# Substitutions in a nanobody against a DUF1822 family protein

The target was a DUF1822 family protein from Cyanophyceae, possibly a single domain of it.

Target sequence: MLVSFSHEQIQLGIKYEPSALVTEHLELCHYQVCGYWDEEDNFYEEITLPSPLSAELAIGAIGVTGKHRWIKLTFDLKADNQDGLNYQEPQKIGELTLTYNENLEFLDENWRLDVSCPLLIAKPQTQD

Starting nanobody (VHH), numbered sequentially along the chain: QVQLVESGGGLVQAGDSLRLSCAASGRTSLILAIGWFRQALGKEREFVAVIRIYGGDTYYTDSVKGRFTISRDNAKNTVYLQMNSLKPEDTAVYYCARVLTSNELFWPRAKFYNYWGQGTQVTVSS

Predicted starting complex, target first:
Amino acid sequence: MLVSFSHEQIQLGIKYEPSALVTEHLELCHYQVCGYWDEEDNFYEEITLPSPLSAELAIGAIGVTGKHRWIKLTFDLKADNQDGLNYQEPQKIGELTLTYNENLEFLDENWRLDVSCPLLIAKPQTQD
Amino acid sequence: QVQLVESGGGLVQAGDSLRLSCAASGRTSLILAIGWFRQALGKEREFVAVIRIYGGDTYYTDSVKGRFTISRDNAKNTVYLQMNSLKPEDTAVYYCARVLTSNELFWPRAKFYNYWGQGTQVTVSS
Repeated sequence: MLVSFSHEQIQLGIKYEPSALVTEHLELCHYQVCGYWDEEDNFYEEITLPSPLSAELAIGAIGVTGKHRWIKLTFDLKADNQDGLNYQEPQKIGELTLTYNENLEFLDENWRLDVSCPLLIAKPQTQD
Repeated sequence: QVQLVESGGGLVQAGDSLRLSCAASGRTSLILAIGWFRQALGKEREFVAVIRIYGGDTYYTDSVKGRFTISRDNAKNTVYLQMNSLKPEDTAVYYCARVLTSNELFWPRAKFYNYWGQGTQVTVSS
């Protein structure tokens, strides 16, 4: 039996609880981002994200590229820093953009991560 | 959790066609792409084809271009591999898997896939 999110569940997530979309995404990728290029063109085979990780919708955008309508949701990703002296503020560790078409079908993901953040475990490219 | 199950393998003669199916179940709404790999006896698993679930972009290894077609039926949560003009060197266990990275340059590398299916045997006799 197929158990999957329906179109209606994605609509409800976008409208009422956008952070739930990120939580599901993190569970499917096991809190790991694979194949990441940072701003300095360093390659990381795997970046392990801290858990738990909160997501806050920062930007919601709609647009058109050519004839294709899209919806982009950009989330700030934040983790608790429980070992810090100033221990009340979650630390932003990066962003996740989820892209949907006008039928709310999932098109793409884009990560922007602060790889210098000590809460991330970044595994650089190993020699094969 | 995602589960992928391959089917449609069998014994055929060179020149024949087969269609493999990869049925996805579980939390499938955020799957970016599903790829097919194959493993011949004594060899490493090699990339065959991959399809982006929405948008439909496809990529193939050179040895199957023009003969194999990957497609999807999103209403059935199923990805297909249509294999035409089969050759003995296509003999392998065929696996489907979910891609782990949005970086398409790495989609041919098996290490960037998870939720591997059990495999389906394709045997092409001369």

All structures and changes in binding reported here were computed, and none was measured.

## Tyr115Arg

In the starting design, the first reference, CDR3 residue Tyr115 hydrogen-bonded to target His30. Computationally, the binder carrying Tyr115Arg bound less favorably than the reference. It could not be placed reliably on the target. Arginine can donate hydrogen bonds, but its flexible, charged chain may be a poor replacement for a ring beside histidine.

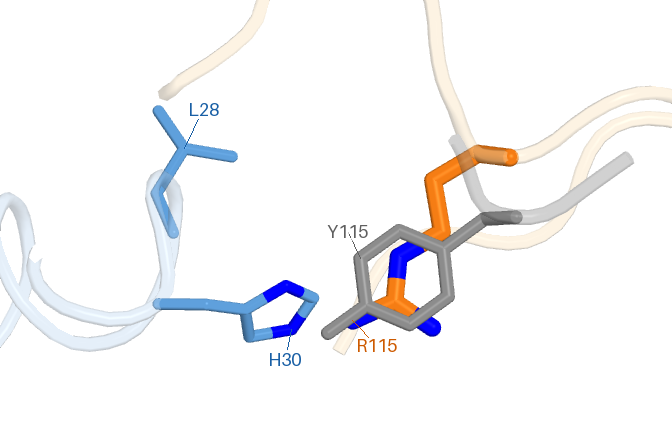
Tyr115Arg near target Leu28 and His30, with the old side chain gray, the new one orange and target residues blue. Only one of the repeated predictions is pictured each time, with dashes for its possible hydrogen bonds; the text goes by what most predictions agree on, which may be fewer bonds.

## Asn114Leu

Asn114 in CDR3 only grazed target Leu28 and His30. The predicted call for Asn114Leu was no real change in binding. Leucine packed against target His30, apparently to little benefit, and was not kept.

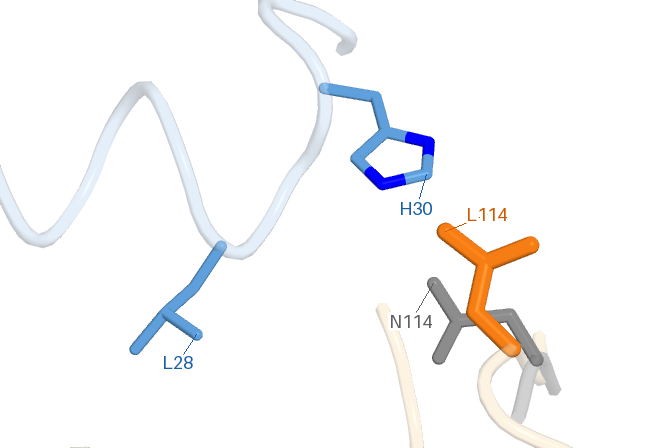
Asn114Leu beside target Leu28 and His30.

## Leu30Trp + Leu100Tyr

Leu30 in CDR1 lay against target Glu24, His25, Leu28 and Phe106, while Leu100 in CDR3 rested on target Cys34. With Leu30Trp + Leu100Tyr engineered in, the binder was predicted to be a looser partner. Its position became uncertain. Either large ring could have crowded the interface, but their effects were not separated.

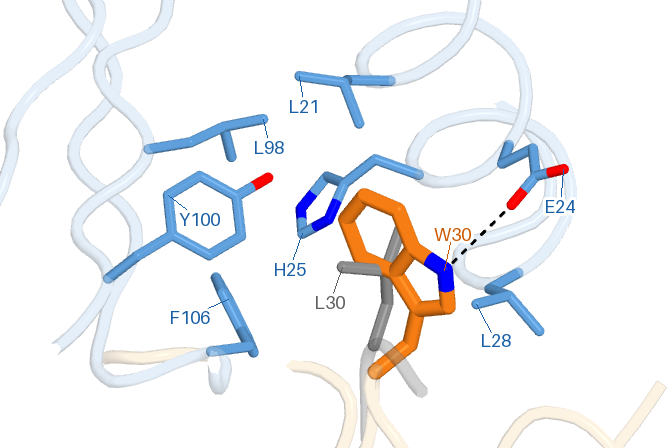
Leu30Trp among target Leu21, Glu24, His25, Leu28, Tyr100 and Phe106.

## Arg98Pro

Arg98, at the base of CDR3, packed against Leu28 on a target helix. Computationally, the Arg98Pro binder compared very unfavorably with the reference. No dependable binding mode emerged. Proline lacks both arginine's reach and a backbone NH, so it may have lost the packing and distorted the loop.

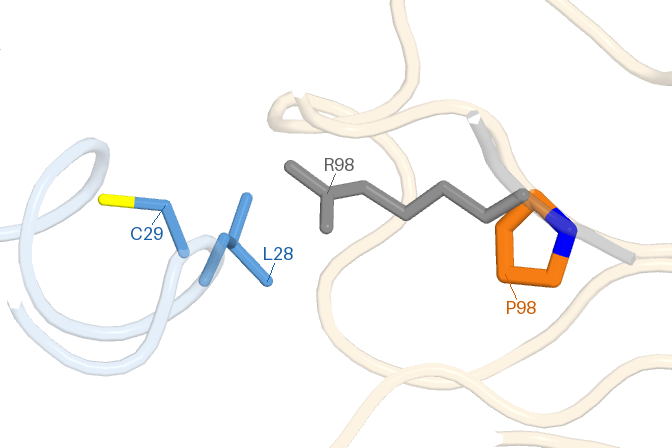
Arg98Pro, overlaid on the earlier design's pose, near target Leu28 and Cys29.

## Leu30Ser

Binder Leu30 sat between the target helix bearing Glu24, His25 and Leu28 and the loop residue Phe106. For Leu30Ser, the prediction was sharply reduced binding. The complex could not be modelled with confidence. Serine was probably too short to fill this space or reach the polar groups around it.

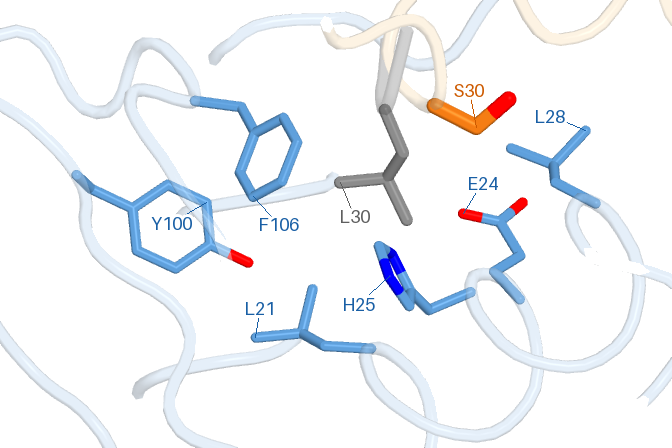
Leu30Ser, overlaid on the earlier design's pose, near target Glu24, His25, Leu28 and Phe106.

## Tyr54Asp

Tyr54 in CDR2 leaned on target Glu105. Introducing Tyr54Asp gave a partner predicted to be looser than the reference. Its placement was unresolved. Aspartate removed the ring and would bring a negative charge near the target's glutamate, and either could have hurt.

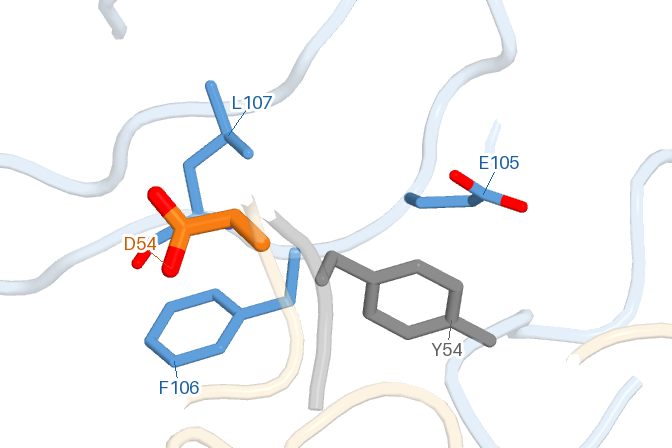
Tyr54Asp beside target Glu105, Phe106 and Leu107.

## Arg27Ala + Leu32Thr

In CDR1, Arg27 formed salt bridges with target Glu24 and Glu27, packed against Glu24, and made a main-chain hydrogen bond with target Val3. Binder Leu32 lightly brushed target Phe106, Leu107 and Asp108. In the computation, the binder carrying Arg27Ala + Leu32Thr bound far less favorably than the reference. No reliable arrangement was found. The lost charge, the smaller and more polar residue at position 32, or both might have been responsible.

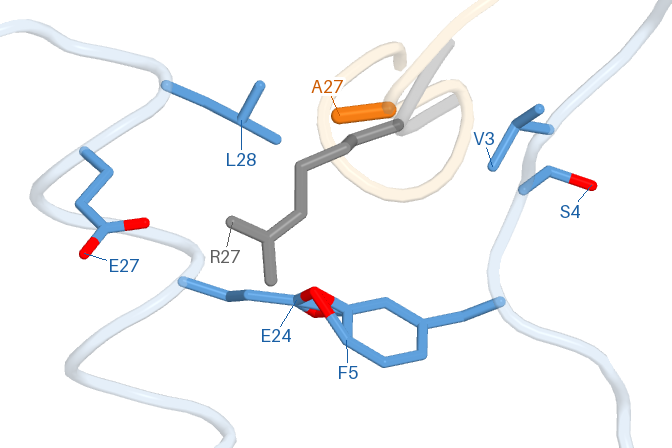
Arg27Ala, overlaid on the earlier design's pose, near target Val3, Glu24 and Glu27.

## Phe112Ile

Phe112 in CDR3 covered Cys34 on a target strand. The predicted call for Phe112Ile was reduced binding. The model left the interface ill-defined. Isoleucine is also hydrophobic, so the ring's reach and flat shape probably mattered.

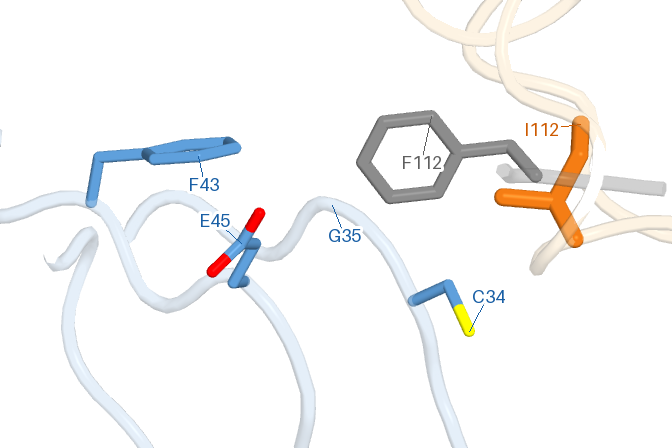
Phe112Ile near target Cys34, Gly35, Phe43 and Glu45.

## Arg27Asn

Binder Arg27 paired with target Glu24 and Glu27 and bonded through its backbone to target Val3. With Arg27Asn built in, the binder was predicted to be an essentially unchanged partner. Asparagine barely reached target Glu24 and Leu28, so the salt bridges seemed dispensable, perhaps because water competed for the charges. This hinted that lost charge alone did not explain Arg27Ala + Leu32Thr. The starting design remained the reference.

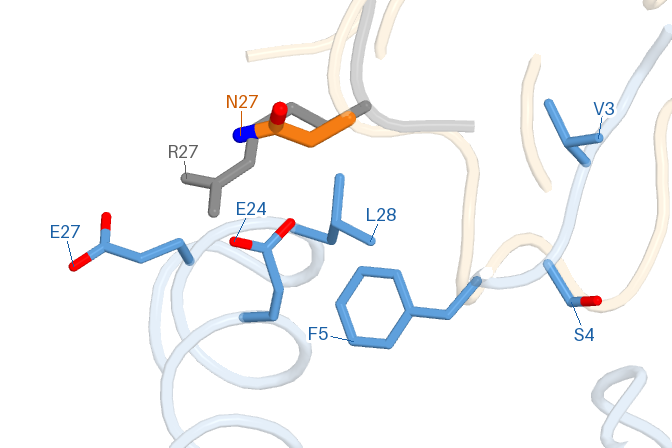
Arg27Asn near target Val3, Glu24, Glu27 and Leu28.

## Phe106Leu

The binder's Phe106, in CDR3, packed against target Phe43. Computationally, the Phe106Leu binder compared favorably with the reference. Leucine kept that contact and also settled against target Gly35. Glycine leaves the strand's surface open, and a smaller, branched side chain may have fitted it more closely than a rigid ring. This variant became the reference.

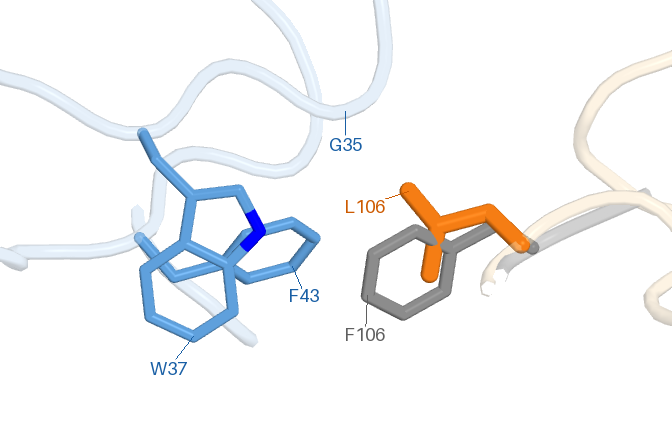
Phe106Leu against target Gly35, Trp37 and Phe43.

## Leu32Tyr + Asn114Gly

In the new reference, binder Leu32 packed against target Phe106, and binder Asn114 skimmed target Leu28 and His30. For Leu32Tyr + Asn114Gly, the prediction was a large loss of binding. The binder found no well-defined position. Tyrosine may have been too bulky, or glycine may have loosened CDR3. Both variants altering Leu32 fared much worse, though neither altered it alone.

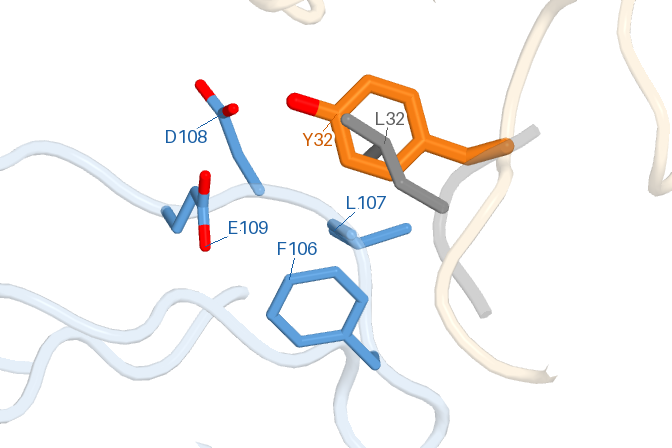
Leu32Tyr near target Phe106, Leu107, Asp108 and Glu109.

## Arg27Lys + Leu100Gln

Binder Arg27 now lay against target Glu24 and formed a salt bridge with target Glu27, and binder Leu100 rested on target Cys34. Engineering in Arg27Lys + Leu100Gln gave a partner predicted to be tighter. Lysine kept the salt bridge, while glutamine retained the Cys34 packing and added a hydrogen bond to the backbone of target Cys29.

Elsewhere, binder Thr101 gained packing on target Cys34, binder Phe112 reached target Glu45, and binder Tyr115 bonded to the backbone of target Leu28. Glutamine may have helped seat CDR3, but neither substitution was tested alone. Both were carried into the new reference.

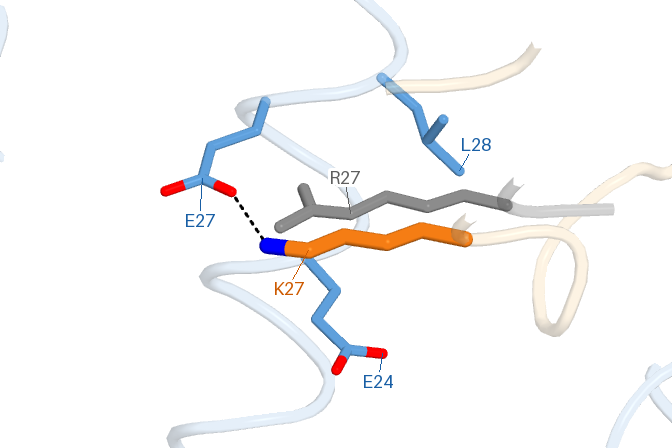
Arg27Lys beside target Glu24, Glu27 and Leu28.

## Leu30Gln

Binder Leu30 packed against target Glu24, His25 and Leu28. Computationally, the binder carrying Leu30Gln bound more favorably than the reference. Glutamine hydrogen-bonded to target His25, Tyr100 and the backbone of Leu21, and packed against target Phe106. The pocket evidently offered polar partners that leucine could not use and serine was probably too short to reach. This variant became the reference.

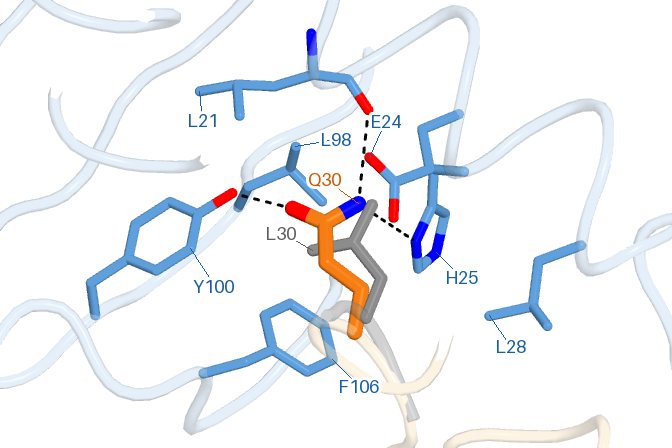
Leu30Gln among target Leu21, His25, Tyr100 and Phe106.

## Arg109Asn

Arg109 in CDR3 had formed a salt bridge with target Asp128 in the starting design, but now only brushed target Gln125. The predicted call for Arg109Asn was no appreciable effect on binding. Asparagine made no lasting contact, consistent with a peripheral position. Binder Gln30 gained packing on target His25, while binder Asn114 lost a hydrogen bond to the backbone of target Leu28. The substitution was not kept.

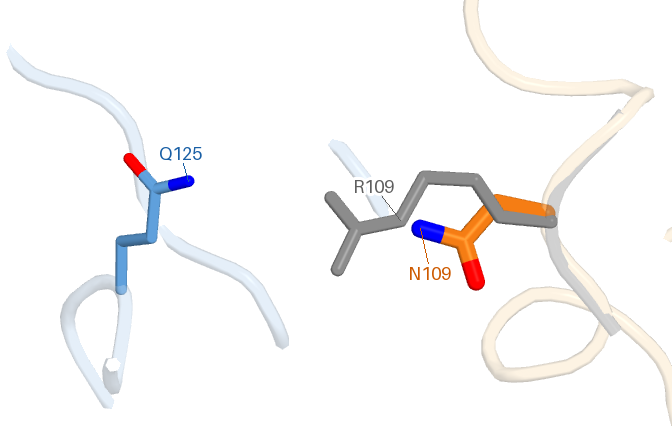
Arg109Asn near target Gln125.

## Thr101Asn

Thr101 in CDR3 hydrogen-bonded to the backbone of target Cys34. With Thr101Asn engineered in, the binder was predicted to be a far looser partner. No trustworthy complex was obtained. Asparagine is also polar, but it is longer and lacks threonine's branching next to the backbone, so it probably could not preserve the close fit against the strand. Threonine was retained.

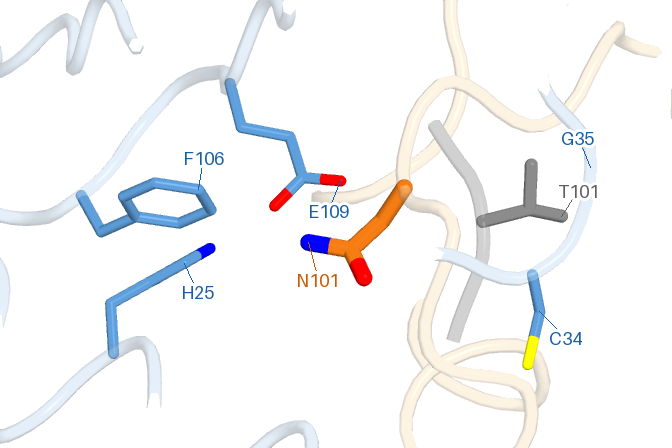
Thr101Asn near target His25, Cys34, Gly35, Phe106 and Glu109.

## The resulting design

The best design carried Arg27Lys + Leu30Gln + Leu100Gln + Phe106Leu. It was predicted to bind far better than the starting nanobody, with a confidently modelled interface.

Final sequence: QVQLVESGGGLVQAGDSLRLSCAASGKTSQILAIGWFRQALGKEREFVAVIRIYGGDTYYTDSVKGRFTISRDNAKNTVYLQMNSLKPEDTAVYYCARVQTSNELLWPRAKFYNYWGQGTQVTVSS

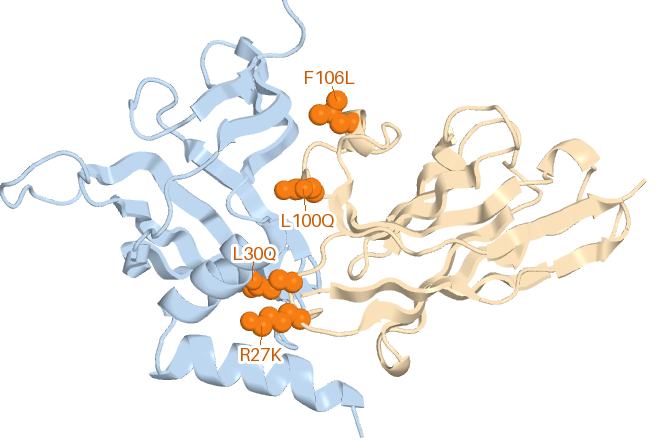
The whole final complex, with the target pale blue, the binder pale orange and the side chains that differ from the start as orange spheres.

## What this target wants from a binder

Around the target's helix, the predictions favored a polar side chain of sufficient length at binder position 30, where glutamine reached target Leu21, His25 and Tyr100. They also favored keeping binder Arg98 against target Leu28 and binder Tyr115 against target Leu28 and His30.

Along the target's strands, they favored binder Thr101 bonding to the Cys34 backbone, an aromatic ring at binder position 112 over Cys34, and a compact leucine at binder position 106 against Gly35 and Phe43. Glutamine at binder position 100 bonded to the backbones of target Cys29 and Gln32 in the final model, although its predicted gain was seen only together with Lys27.

Binder Tyr54 was best left against target Glu105 and Phe106, and probably Leu32 against target Phe106. Binder Arg52 and Lys111 formed salt bridges with target Asp108 and Glu45, respectively, and binder Ser102 bonded to the target's Glu109 backbone, but these were untested. Binder positions 27, 109 and 114 each tolerated a substitution with little predicted effect.

The predictions disfavored serine at binder position 30, aspartate at 54, proline at 98, asparagine at 101, isoleucine at 112, arginine at 115, and large aromatics placed together at 30 and 100. Overall, they favored side chains sized to their sites, with hydrogen-bonding groups that reach a partner.